# Variants of an antibody Fv against XisI

The target is the bacterial XisI protein: MEGMNYPELVKTVLARHTEYHASKGTEKELIFDCERNSYLVVHVGWENNERAYGTIIHVDIRDGKIWIQRDFTEEGVASELVDLGVPKTDIVLGFKPPYMRQFTDFASV

The starting Fv, with VH and VL each numbered sequentially: VH: QVQLVQSGAEVKKPGASVKVSCKAFGYTFTDSIMHWVRQAPGQGLEWVGWIIPEDGDTRYAQKFQGRVTMTRDTSISTAYMELSRLRSDDTAVYYCARGNYGKLGALDSWGQGTMVTVSS VL: DIQMTQSPSSVSASVGDRVTIACQASQYILLLLNWYQQRPGKAPQLLIYAAARLQSGVPSRFSGSGSGTDFTLTINSLQPEDFATYYCQQSYDGPLTFGGGTKLEIK

Computed backbone of the complex, before any changes:
Amino acid sequence: MEGMNYPELVKTVLARHTEYHASKGTEKELIFDCERNSYLVVHVGWENNERAYGTIIHVDIRDGKIWIQRDFTEEGVASELVDLGVPKTDIVLGFKPPYMRQFTDFASV
Amino acid sequence: QVQLVQSGAEVKKPGASVKVSCKAFGYTFTDSIMHWVRQAPGQGLEWVGWIIPEDGDTRYAQKFQGRVTMTRDTSISTAYMELSRLRSDDTAVYYCARGNYGKLGALDSWGQGTMVTVSS
Amino acid sequence: DIQMTQSPSSVSASVGDRVTIACQASQYILLLLNWYQQRPGKAPQLLIYAAARLQSGVPSRFSGSGSGTDFTLTINSLQPEDFATYYCQQSYDGPLTFGGGTKLEIK
Repeated sequence: MEGMNYPELVKTVLARHTEYHASKGTEKELIFDCERNSYLVVHVGWENNERAYGTIIHVDIRDGKIWIQRDFTEEGVASELVDLGVPKTDIVLGFKPPYMRQFTDFASV
Repeated sequence: QVQLVQSGAEVKKPGASVKVSCKAFGYTFTDSIMHWVRQAPGQGLEWVGWIIPEDGDTRYAQKFQGRVTMTRDTSISTAYMELSRLRSDDTAVYYCARGNYGKLGALDSWGQGTMVTVSS
Repeated sequence: DIQMTQSPSSVSASVGDRVTIACQASQYILLLLNWYQQRPGKAPQLLIYAAARLQSGVPSRFSGSGSGTDFTLTINSLQPEDFATYYCQQSYDGPLTFGGGTKLEIK
């Protein structure tokens, strides 16, 4: 894909994950740090008097590659990016230990 | 491959209701979103709403709120749209369309359309 | 609601011409812009999703570009079968909304 804008693709994918399946009393917040190329979806709220808080998705862009640091989605952020034309060699599954990455079709670094 | 087959044309009087069906083939019905879009004669496309077949959750455009009900039967891979208290300006072709999650919800397969005519 | 303004409303062009259709969103929608082709008497068909991704089976003479609020559909080397109406559509926020359409007539 010539002319691919990885920040815009990542933001687009993450924004879609805030649209569905929110429980009452919770929301999904988008936190985009465009200066440092860090992009998060955070679950925030209260369920039955307990704090509902945590990072659902964390993606960094480093050295022209997309680092998936955390992904608690059923769809899989990596596969969504591949479906949009991102080469697997430009995606790092950062949530896997470094030695495990060699057993995937994705980049190790 | 993916195919959406809709029920046949309907002629209704003002004040009546219509229920249009959309049967899905060639994919797992519960893995996508089903949208309904209408087009009045000579006019553009207008979104009516969607249903998530997995859990039955719906969202409707505000102008149809209170008059439209979307349902599904997962055992036969079929979505339904019912529009009540019909008026002459509801005359349109009604399409079902699959929202493909892997394409960011784009409507990548459309039914053939169901003409609903509301005549006085 | 996000308003989609499409221009021109119609265009006449010759076979072999390059045609560009513009679509403007009333607010920032990232890359969540789709293009559909509708031939007379037929259901719409997806041409392009995510602003620039070609749907399977769509000829390479079609291309899309843009991000944010301003998007274009380009048809290079126009063919007779490209006679149709073209719609943009945003899927950023509900309700989903379509542009008013561009009718392409081939001279």

All structures and binding effects here are model predictions, and experiments might show something different.

## 1. VH Ile52→Leu

VH Ile52, in CDR-H2, rests against target Tyr20. If leucine is tested here, it is predicted to come out about level with the starting design, which remains the parent. Leu52 makes no lasting contact with the target, so this particular contact with the Tyr20 ring probably contributes little.

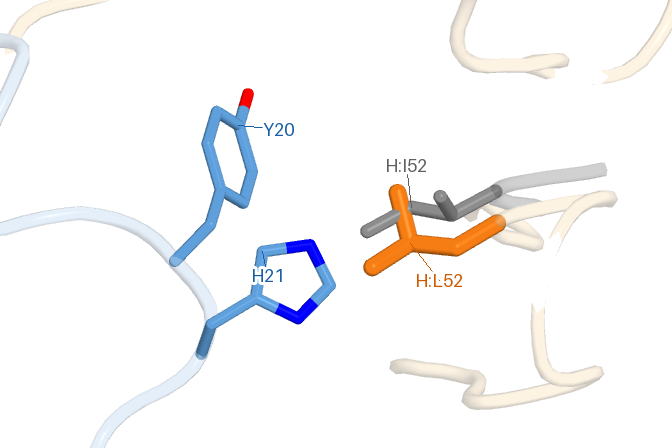
VH Ile52→Leu beside target Tyr20 and His21, with the old side chain in gray, the new one in orange and target residues in blue. In every panel, a dashed line is a polar contact in that particular model; the text goes by what most predictions agree on, which may be fewer bonds.

## 2. VH Gly102→Arg + VL Asp93→Ser

VH Gly102, in CDR-H3, only grazes target Asp83, and VL Asp93, in CDR-L3, has no stable partner on the target. The computed effect on binding is favorable, and this mutant becomes the parent.

Arg102 forms a salt bridge with target Asp83, Ser93 brushes target Glu19, and VH Tyr101 gains a hydrogen bond to target Glu80. Adding a positive charge and removing a negative one should both suit these acidic surroundings, though their contributions cannot be separated.

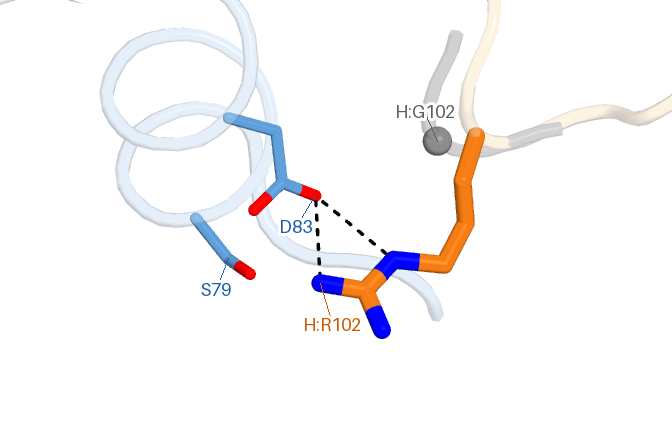
VH Gly102→Arg with target Ser79 and Asp83.

## 3. VL Leu31→Phe + VL Tyr92→Leu

VL Leu31, in CDR-L1, lies against Glu8, Leu9 and Thr12 of a target helix and makes a backbone hydrogen bond to Thr12. VL Tyr92, in CDR-L3, just reaches target Glu19. Relative to the parent, the pair makes the Fv a far poorer binder in the model, and it is dropped.

The mutant cannot be placed reliably on the target, so there are no new contacts to read. I suspect the phenyl ring is too bulky for the leucine's site, but the replacement at 92 may share the blame.

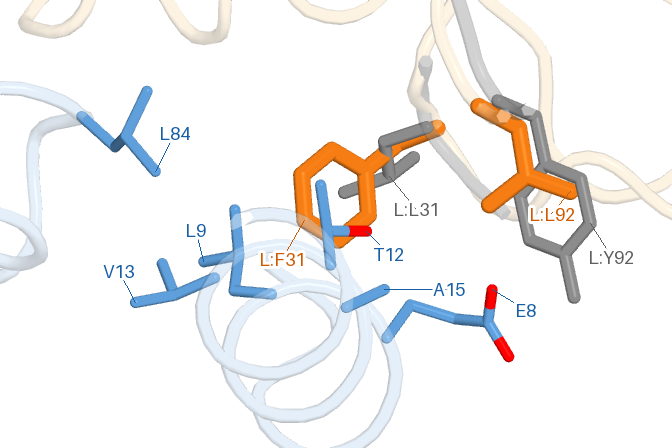
VL Leu31→Phe + VL Tyr92→Leu laid onto the parent's pose, with target Glu8, Leu9, Thr12 and Ala15.

## 4. VL Tyr92→Arg

Now VL Tyr92, with its glancing contact to target Glu19, changes alone. Predicted binding is higher, and the arginine is carried forward.

Arg92 lightly touches target Ala15, Glu19 and Leu30. Meanwhile VH Tyr101 loses its hydrogen bonds to target His17 and Glu80, and VL Ser91 loses its backbone bond to target Arg16. These contacts do not explain the gain, although a positive charge near Glu19 may help.

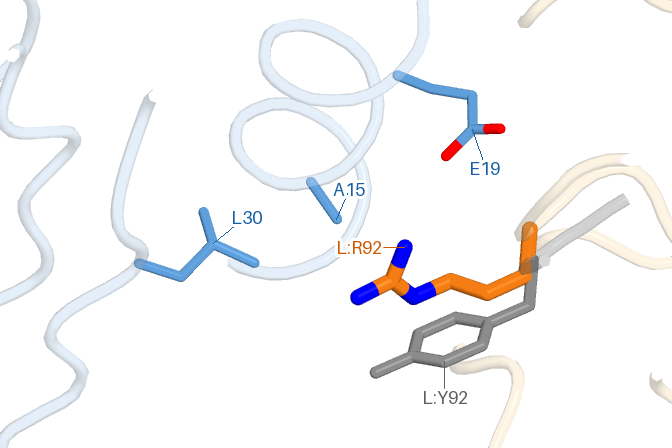
VL Tyr92→Arg with target Ala15, Glu19 and Leu30.

## 5. VH Arg102→Trp + VL Leu30→His

VH Arg102 holds the salt bridge to target Asp83, while VL Leu30, in CDR-L1, leans on target Lys11 and Thr12. For this mutant, the modelled strength of binding shrinks sharply, and the parent stays.

No trustworthy bound structure emerges. Tryptophan cannot form a salt bridge, and histidine puts a polar ring where an aliphatic side chain met the helix, so either replacement could be responsible.

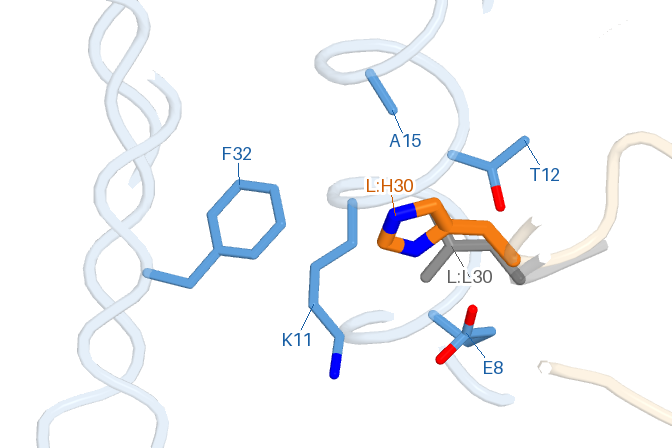
VL Leu30→His with target Glu8, Lys11, Thr12 and Ala15.

## 6. VL Leu30→Val + VL Gly94→Ile

VL Leu30 again starts against target Lys11 and Thr12, and the backbone of VL Gly94, in CDR-L3, hydrogen-bonds to target Glu19. With both replacements, the Fv is expected to bind worse than the parent, so neither is kept.

Val30 retains the leucine's partners, but Ile94 has no steady hold on the target. VL Tyr28 also stops packing against target Glu8, while VL Arg92 settles onto target Ala15. Losing the bond to Glu19 is a plausible cost, though the shorter valine may also shift CDR-L1.

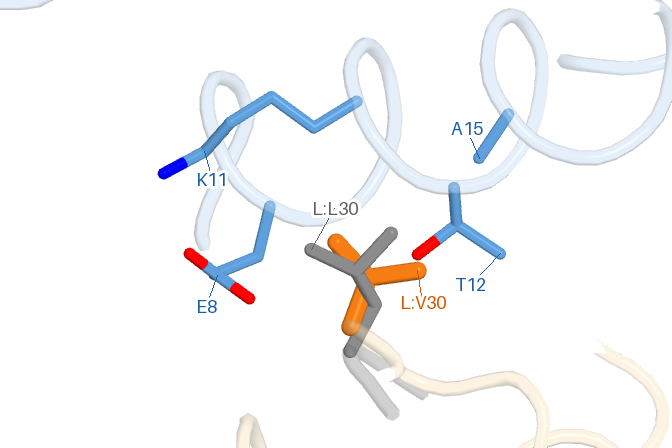
VL Leu30→Val with target Glu8, Lys11, Thr12 and Ala15.

## 7. VH Leu104→Ile

VH Leu104, in CDR-H3, sits against target Arg16 and Leu84, with a backbone hydrogen bond to Arg16. The isoleucine mutant should, by prediction, come out roughly even with the parent, which is retained.

Ile104 preserves all these interactions, and VL Arg92 again moves onto target Ala15. The site seems to accept either isomer, as is reasonable when the hydrogen bond comes from the main chain.

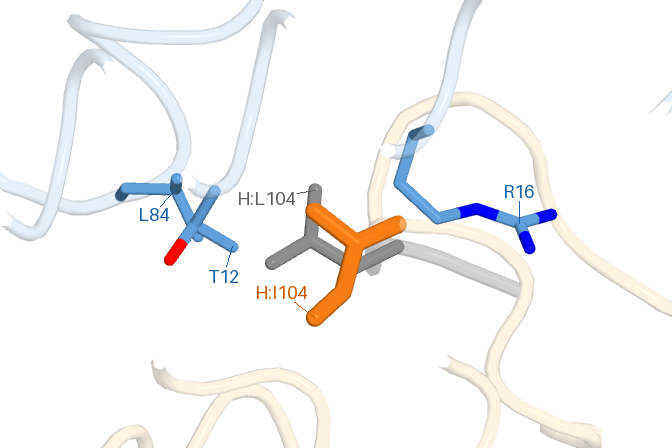
VH Leu104→Ile with target Thr12, Arg16 and Leu84.

## 8. VL Arg53→Lys

VL Arg53, in CDR-L2, lies along target Leu84 and hydrogen-bonds to its backbone. The predicted effect of lysine on binding is favorable, and this mutant takes over as parent.

Lys53 keeps the packing but gives up the hydrogen bond. Elsewhere, VH Tyr101 comes against target Tyr20, VH Leu104 reaches target Val13, and VL Ser91 recovers its backbone bond to target Arg16. The slimmer cation may let the whole Fv seat more closely.

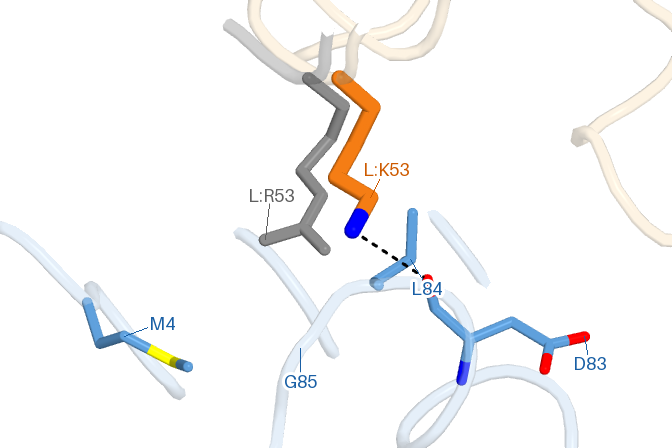
VL Arg53→Lys with target Met4, Asp83, Leu84 and Gly85.

## 9. VL Leu31→Thr + VL Ser91→Asp

VL Leu31 covers target Glu8, Leu9 and Thr12, and VL Ser91, in CDR-L3, bonds through its backbone to target Arg16. Compared with the parent, these replacements give a much poorer predicted binder and are discarded.

The model finds no dependable binding arrangement. Threonine offers the helix less nonpolar surface, and aspartate may be costly to bury even near an arginine. Either could account for the loss.

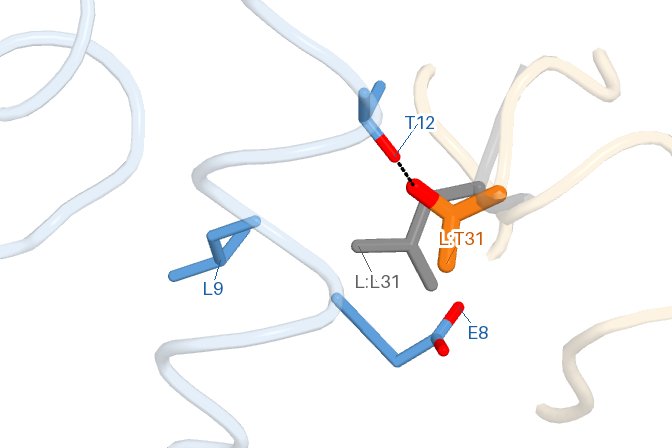
VL Leu31→Thr with target Glu8, Leu9 and Thr12.

## 10. VL Gly94→Ser

In the current parent, VL Gly94 only skims target Glu19. With serine here, computed binding is higher, and the replacement is kept.

Ser94 hydrogen-bonds to Glu19 through both backbone and side chain. A small hydroxyl donor appears well matched to this carboxylate, offering something that the isoleucine of mutant 6 cannot.

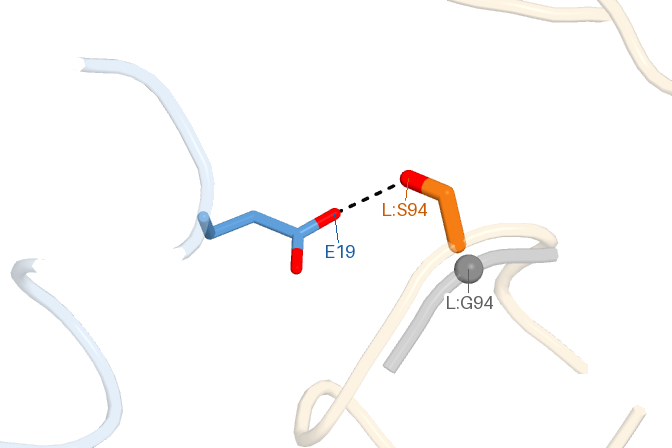
VL Gly94→Ser with target Glu19.

## 11. VH Tyr101→Lys + VL Lys53→Val

VH Tyr101, in CDR-H3, rests on target Tyr20, and VL Lys53 on target Met1 and Leu84. For this mutant, predicted binding strength holds about steady, and the parent is unchanged.

Lys101 lies against target Glu75 instead of Tyr20, while Val53 hardly reaches Leu84. Both replacements could be neutral, or a helpful charge near Glu75 could be offsetting the lost packing.

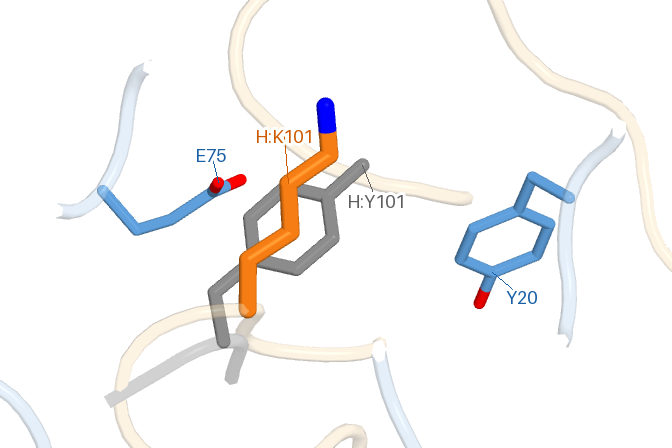
VH Tyr101→Lys with target Tyr20 and Glu75.

## 12. VH Met34→Ile

VH Met34, in CDR-H1, makes no sustained contact with the target. With isoleucine there, the Fv is expected to bind about equally well, and the parent keeps its methionine. Ile34 also stays out of the interface, which probably explains the indifference.

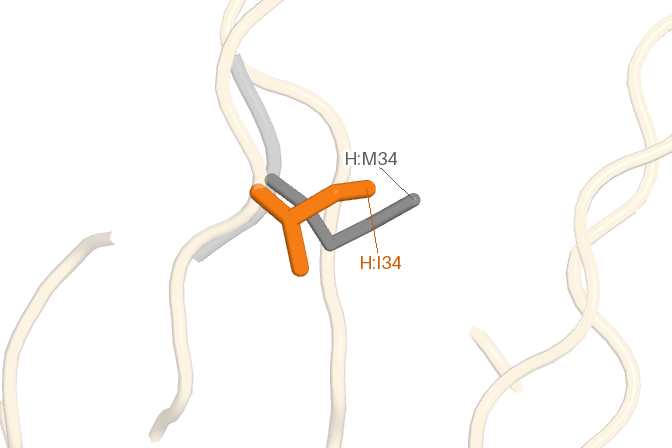
VH Met34→Ile, with no target residue near enough to draw.

## 13. VH Ile33→Val + VH Tyr101→Lys

VH Ile33, in CDR-H1, and VH Tyr101 both press against target Tyr20. Tested together, the replacements are predicted to come out ahead of the parent, and both are carried forward.

Val33 still meets Tyr20, and Lys101 sits at the fringe of target Glu75 and Glu80. Hydrogen bonds appear from VH Trp50 to target Glu19, from VH Arg102 to target Ser79, and from VL Lys53 to the backbone of target Asp83. Less bulk around Tyr20 and better charge matching may both contribute, but neither replacement is tested alone.

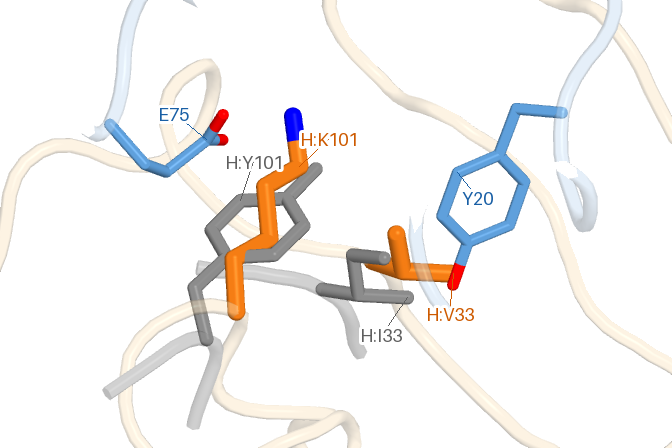
VH Ile33→Val + VH Tyr101→Lys with target Tyr20 and Glu75.

## 14. VL Lys53→Val + VL Ser94→Asn

VL Lys53 now bonds to the backbone of target Asp83 and lies on target Leu84, while VL Ser94 bonds to target Glu19. The modelled effect on binding is unfavorable, and the parent stands.

Val53 and Asn94 make only marginal contact with Leu84 and Glu19, respectively. Glu19 also loses its hydrogen bond from VH Trp50, along with a salt bridge and a backbone bond from VH Arg59 in CDR-H2. Disruption of this polar network is a likely cost, though the valine may add its own.

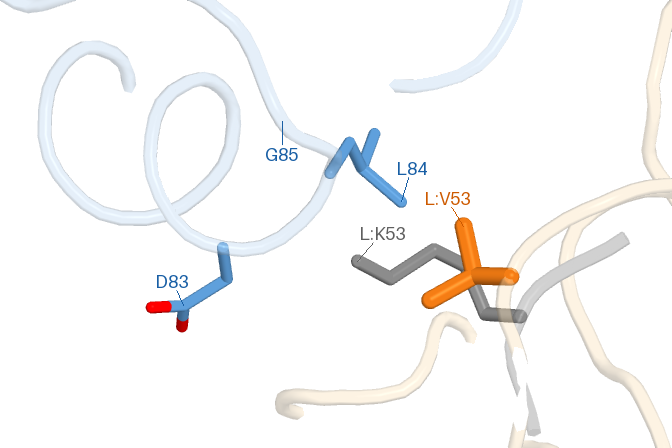
VL Lys53→Val with target Asp83, Leu84 and Gly85.

## 15. VH Arg102→His + VL Leu31→Val

VH Arg102 runs along target Glu75, bonds to target Ser79 and pairs with target Asp83. VL Leu31 spans target Glu8, Leu9 and Thr12. Against the parent, this mutant is predicted to be a far weaker binder, and it is set aside.

His102 manages only a hydrogen bond to Asp83, and Val31 touches only Thr12, without the backbone bond. VL Ser94 gains a backbone bond to target Glu19, but VH Trp50 and Arg59 lose hydrogen bonds to that residue, and VH Ile52 leaves target Tyr20. Both new side chains look too short for their sites, and histidine is also mostly uncharged.

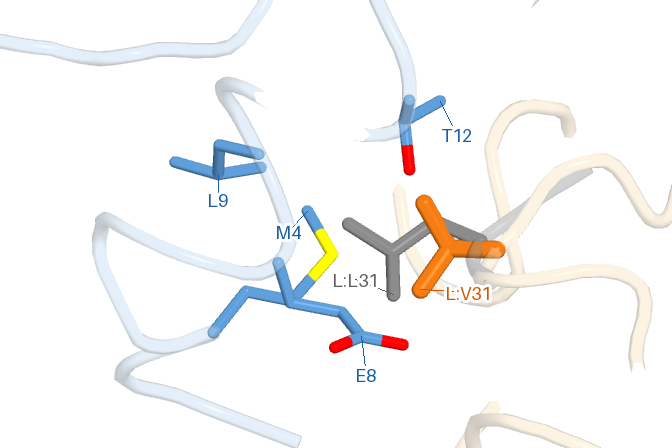
VL Leu31→Val with target Met4, Glu8, Leu9 and Thr12.

## 16. VH Arg102→Lys + VL Lys53→Val

Both old residues engage target Asp83, with VH Arg102 also reaching target Glu75 and Ser79, and VL Lys53 target Leu84. For this pair, predicted binding is lower than the parent's, and neither is adopted.

Lys102 keeps only the bond to Ser79, and Val53 scarcely meets Leu84, so neither holds Asp83. VH Trp50 and Arg59 again lose hydrogen bonds to target Glu19. Charge alone seems insufficient to reproduce the contacts of arginine's broad guanidinium group, though the valine may explain part of the decline.

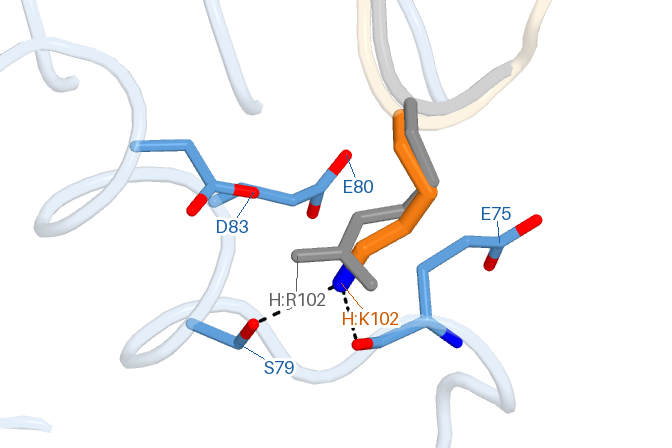
VH Arg102→Lys with target Glu75, Ser79, Glu80 and Asp83.

## 17. VL Tyr28→Arg + VL Ser91→Ile

VL Tyr28, in CDR-L1, lies against target Glu8 and hydrogen-bonds to it, and VL Ser91 makes its backbone bond to target Arg16. For this mutant, the computed strength of binding shrinks, so the parent is kept.

Arg28 forms a salt bridge with Glu8, but Ile91 only grazes Arg16, and VH Arg102 loses its bond to target Ser79. The new ion pair apparently does not repay the lost packing and hydrogen bonds, perhaps because a branched residue crowds position 91.

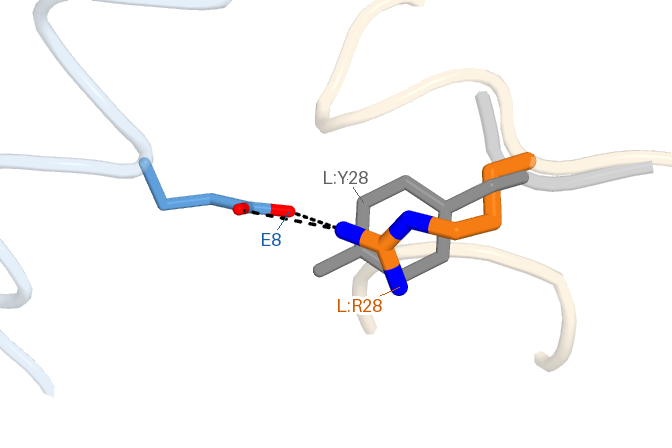
VL Tyr28→Arg with target Glu8.

## The top-ranked design and what XisI wants

Mutant 13 ranks highest, with a confidently modelled interface and far better predicted binding than the start. It carries VH Ile33→Val + Tyr101→Lys + Gly102→Arg and VL Arg53→Lys + Tyr92→Arg + Asp93→Ser + Gly94→Ser.

Its sequence is: VH: QVQLVQSGAEVKKPGASVKVSCKAFGYTFTDSVMHWVRQAPGQGLEWVGWIIPEDGDTRYAQKFQGRVTMTRDTSISTAYMELSRLRSDDTAVYYCARGNKRKLGALDSWGQGTMVTVSS VL: DIQMTQSPSSVSASVGDRVTIACQASQYILLLLNWYQQRPGKAPQLLIYAAAKLQSGVPSRFSGSGSGTDFTLTINSLQPEDFATYYCQQSRSSPLTFGGGTKLEIK

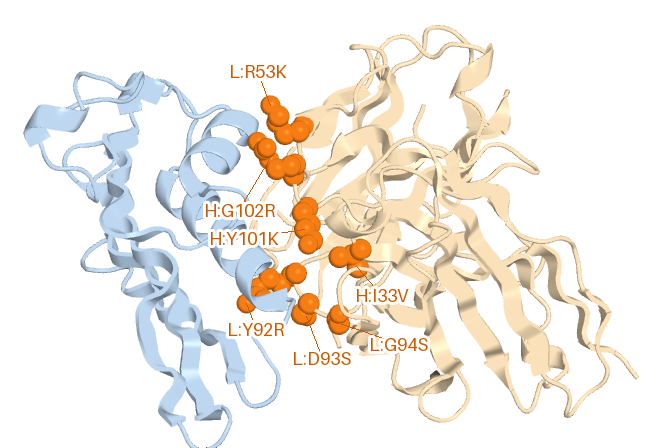
The whole final complex, with the target in pale blue, the Fv in pale orange and side chains that differ from the start as orange spheres.

Along the target helix from Glu8 to Arg16, the predictions favor aliphatic packing, supplied by VL Leu30, Leu31 and Leu32 and by leucine or isoleucine at VH 104. Hydrogen bonds frame this patch, with VL Tyr28 and Ser67 holding target Glu8, and the backbones of VH 104 and VL Ser91 holding target Arg16.

Around the target's acidic residues, they favor cations and hydrogen-bond donors of the right shape. That means arginine at VH 102 for target Ser79 and Asp83, lysine at VL 53 beside target Asp83 and Leu84, and arginine at VL 92 near target Ala15 and Glu19. A small serine at VL 94 joins VH Trp50 and Arg59 on Glu19, while the neighboring target Tyr20 takes nonpolar contact from VH 33, 50 and 52 and tolerates modest changes at 33 and 52.

The predictions argue against resizing VL Leu31, giving up VH Arg102, shortening VL Leu30 or making it polar, and putting residues larger than serine at VL 91 or 94. All these warnings come from double mutants, so the blame on any one position is inferred. The strongest concerns VL Leu31, since every mutant that replaces it is predicted to bind far worse.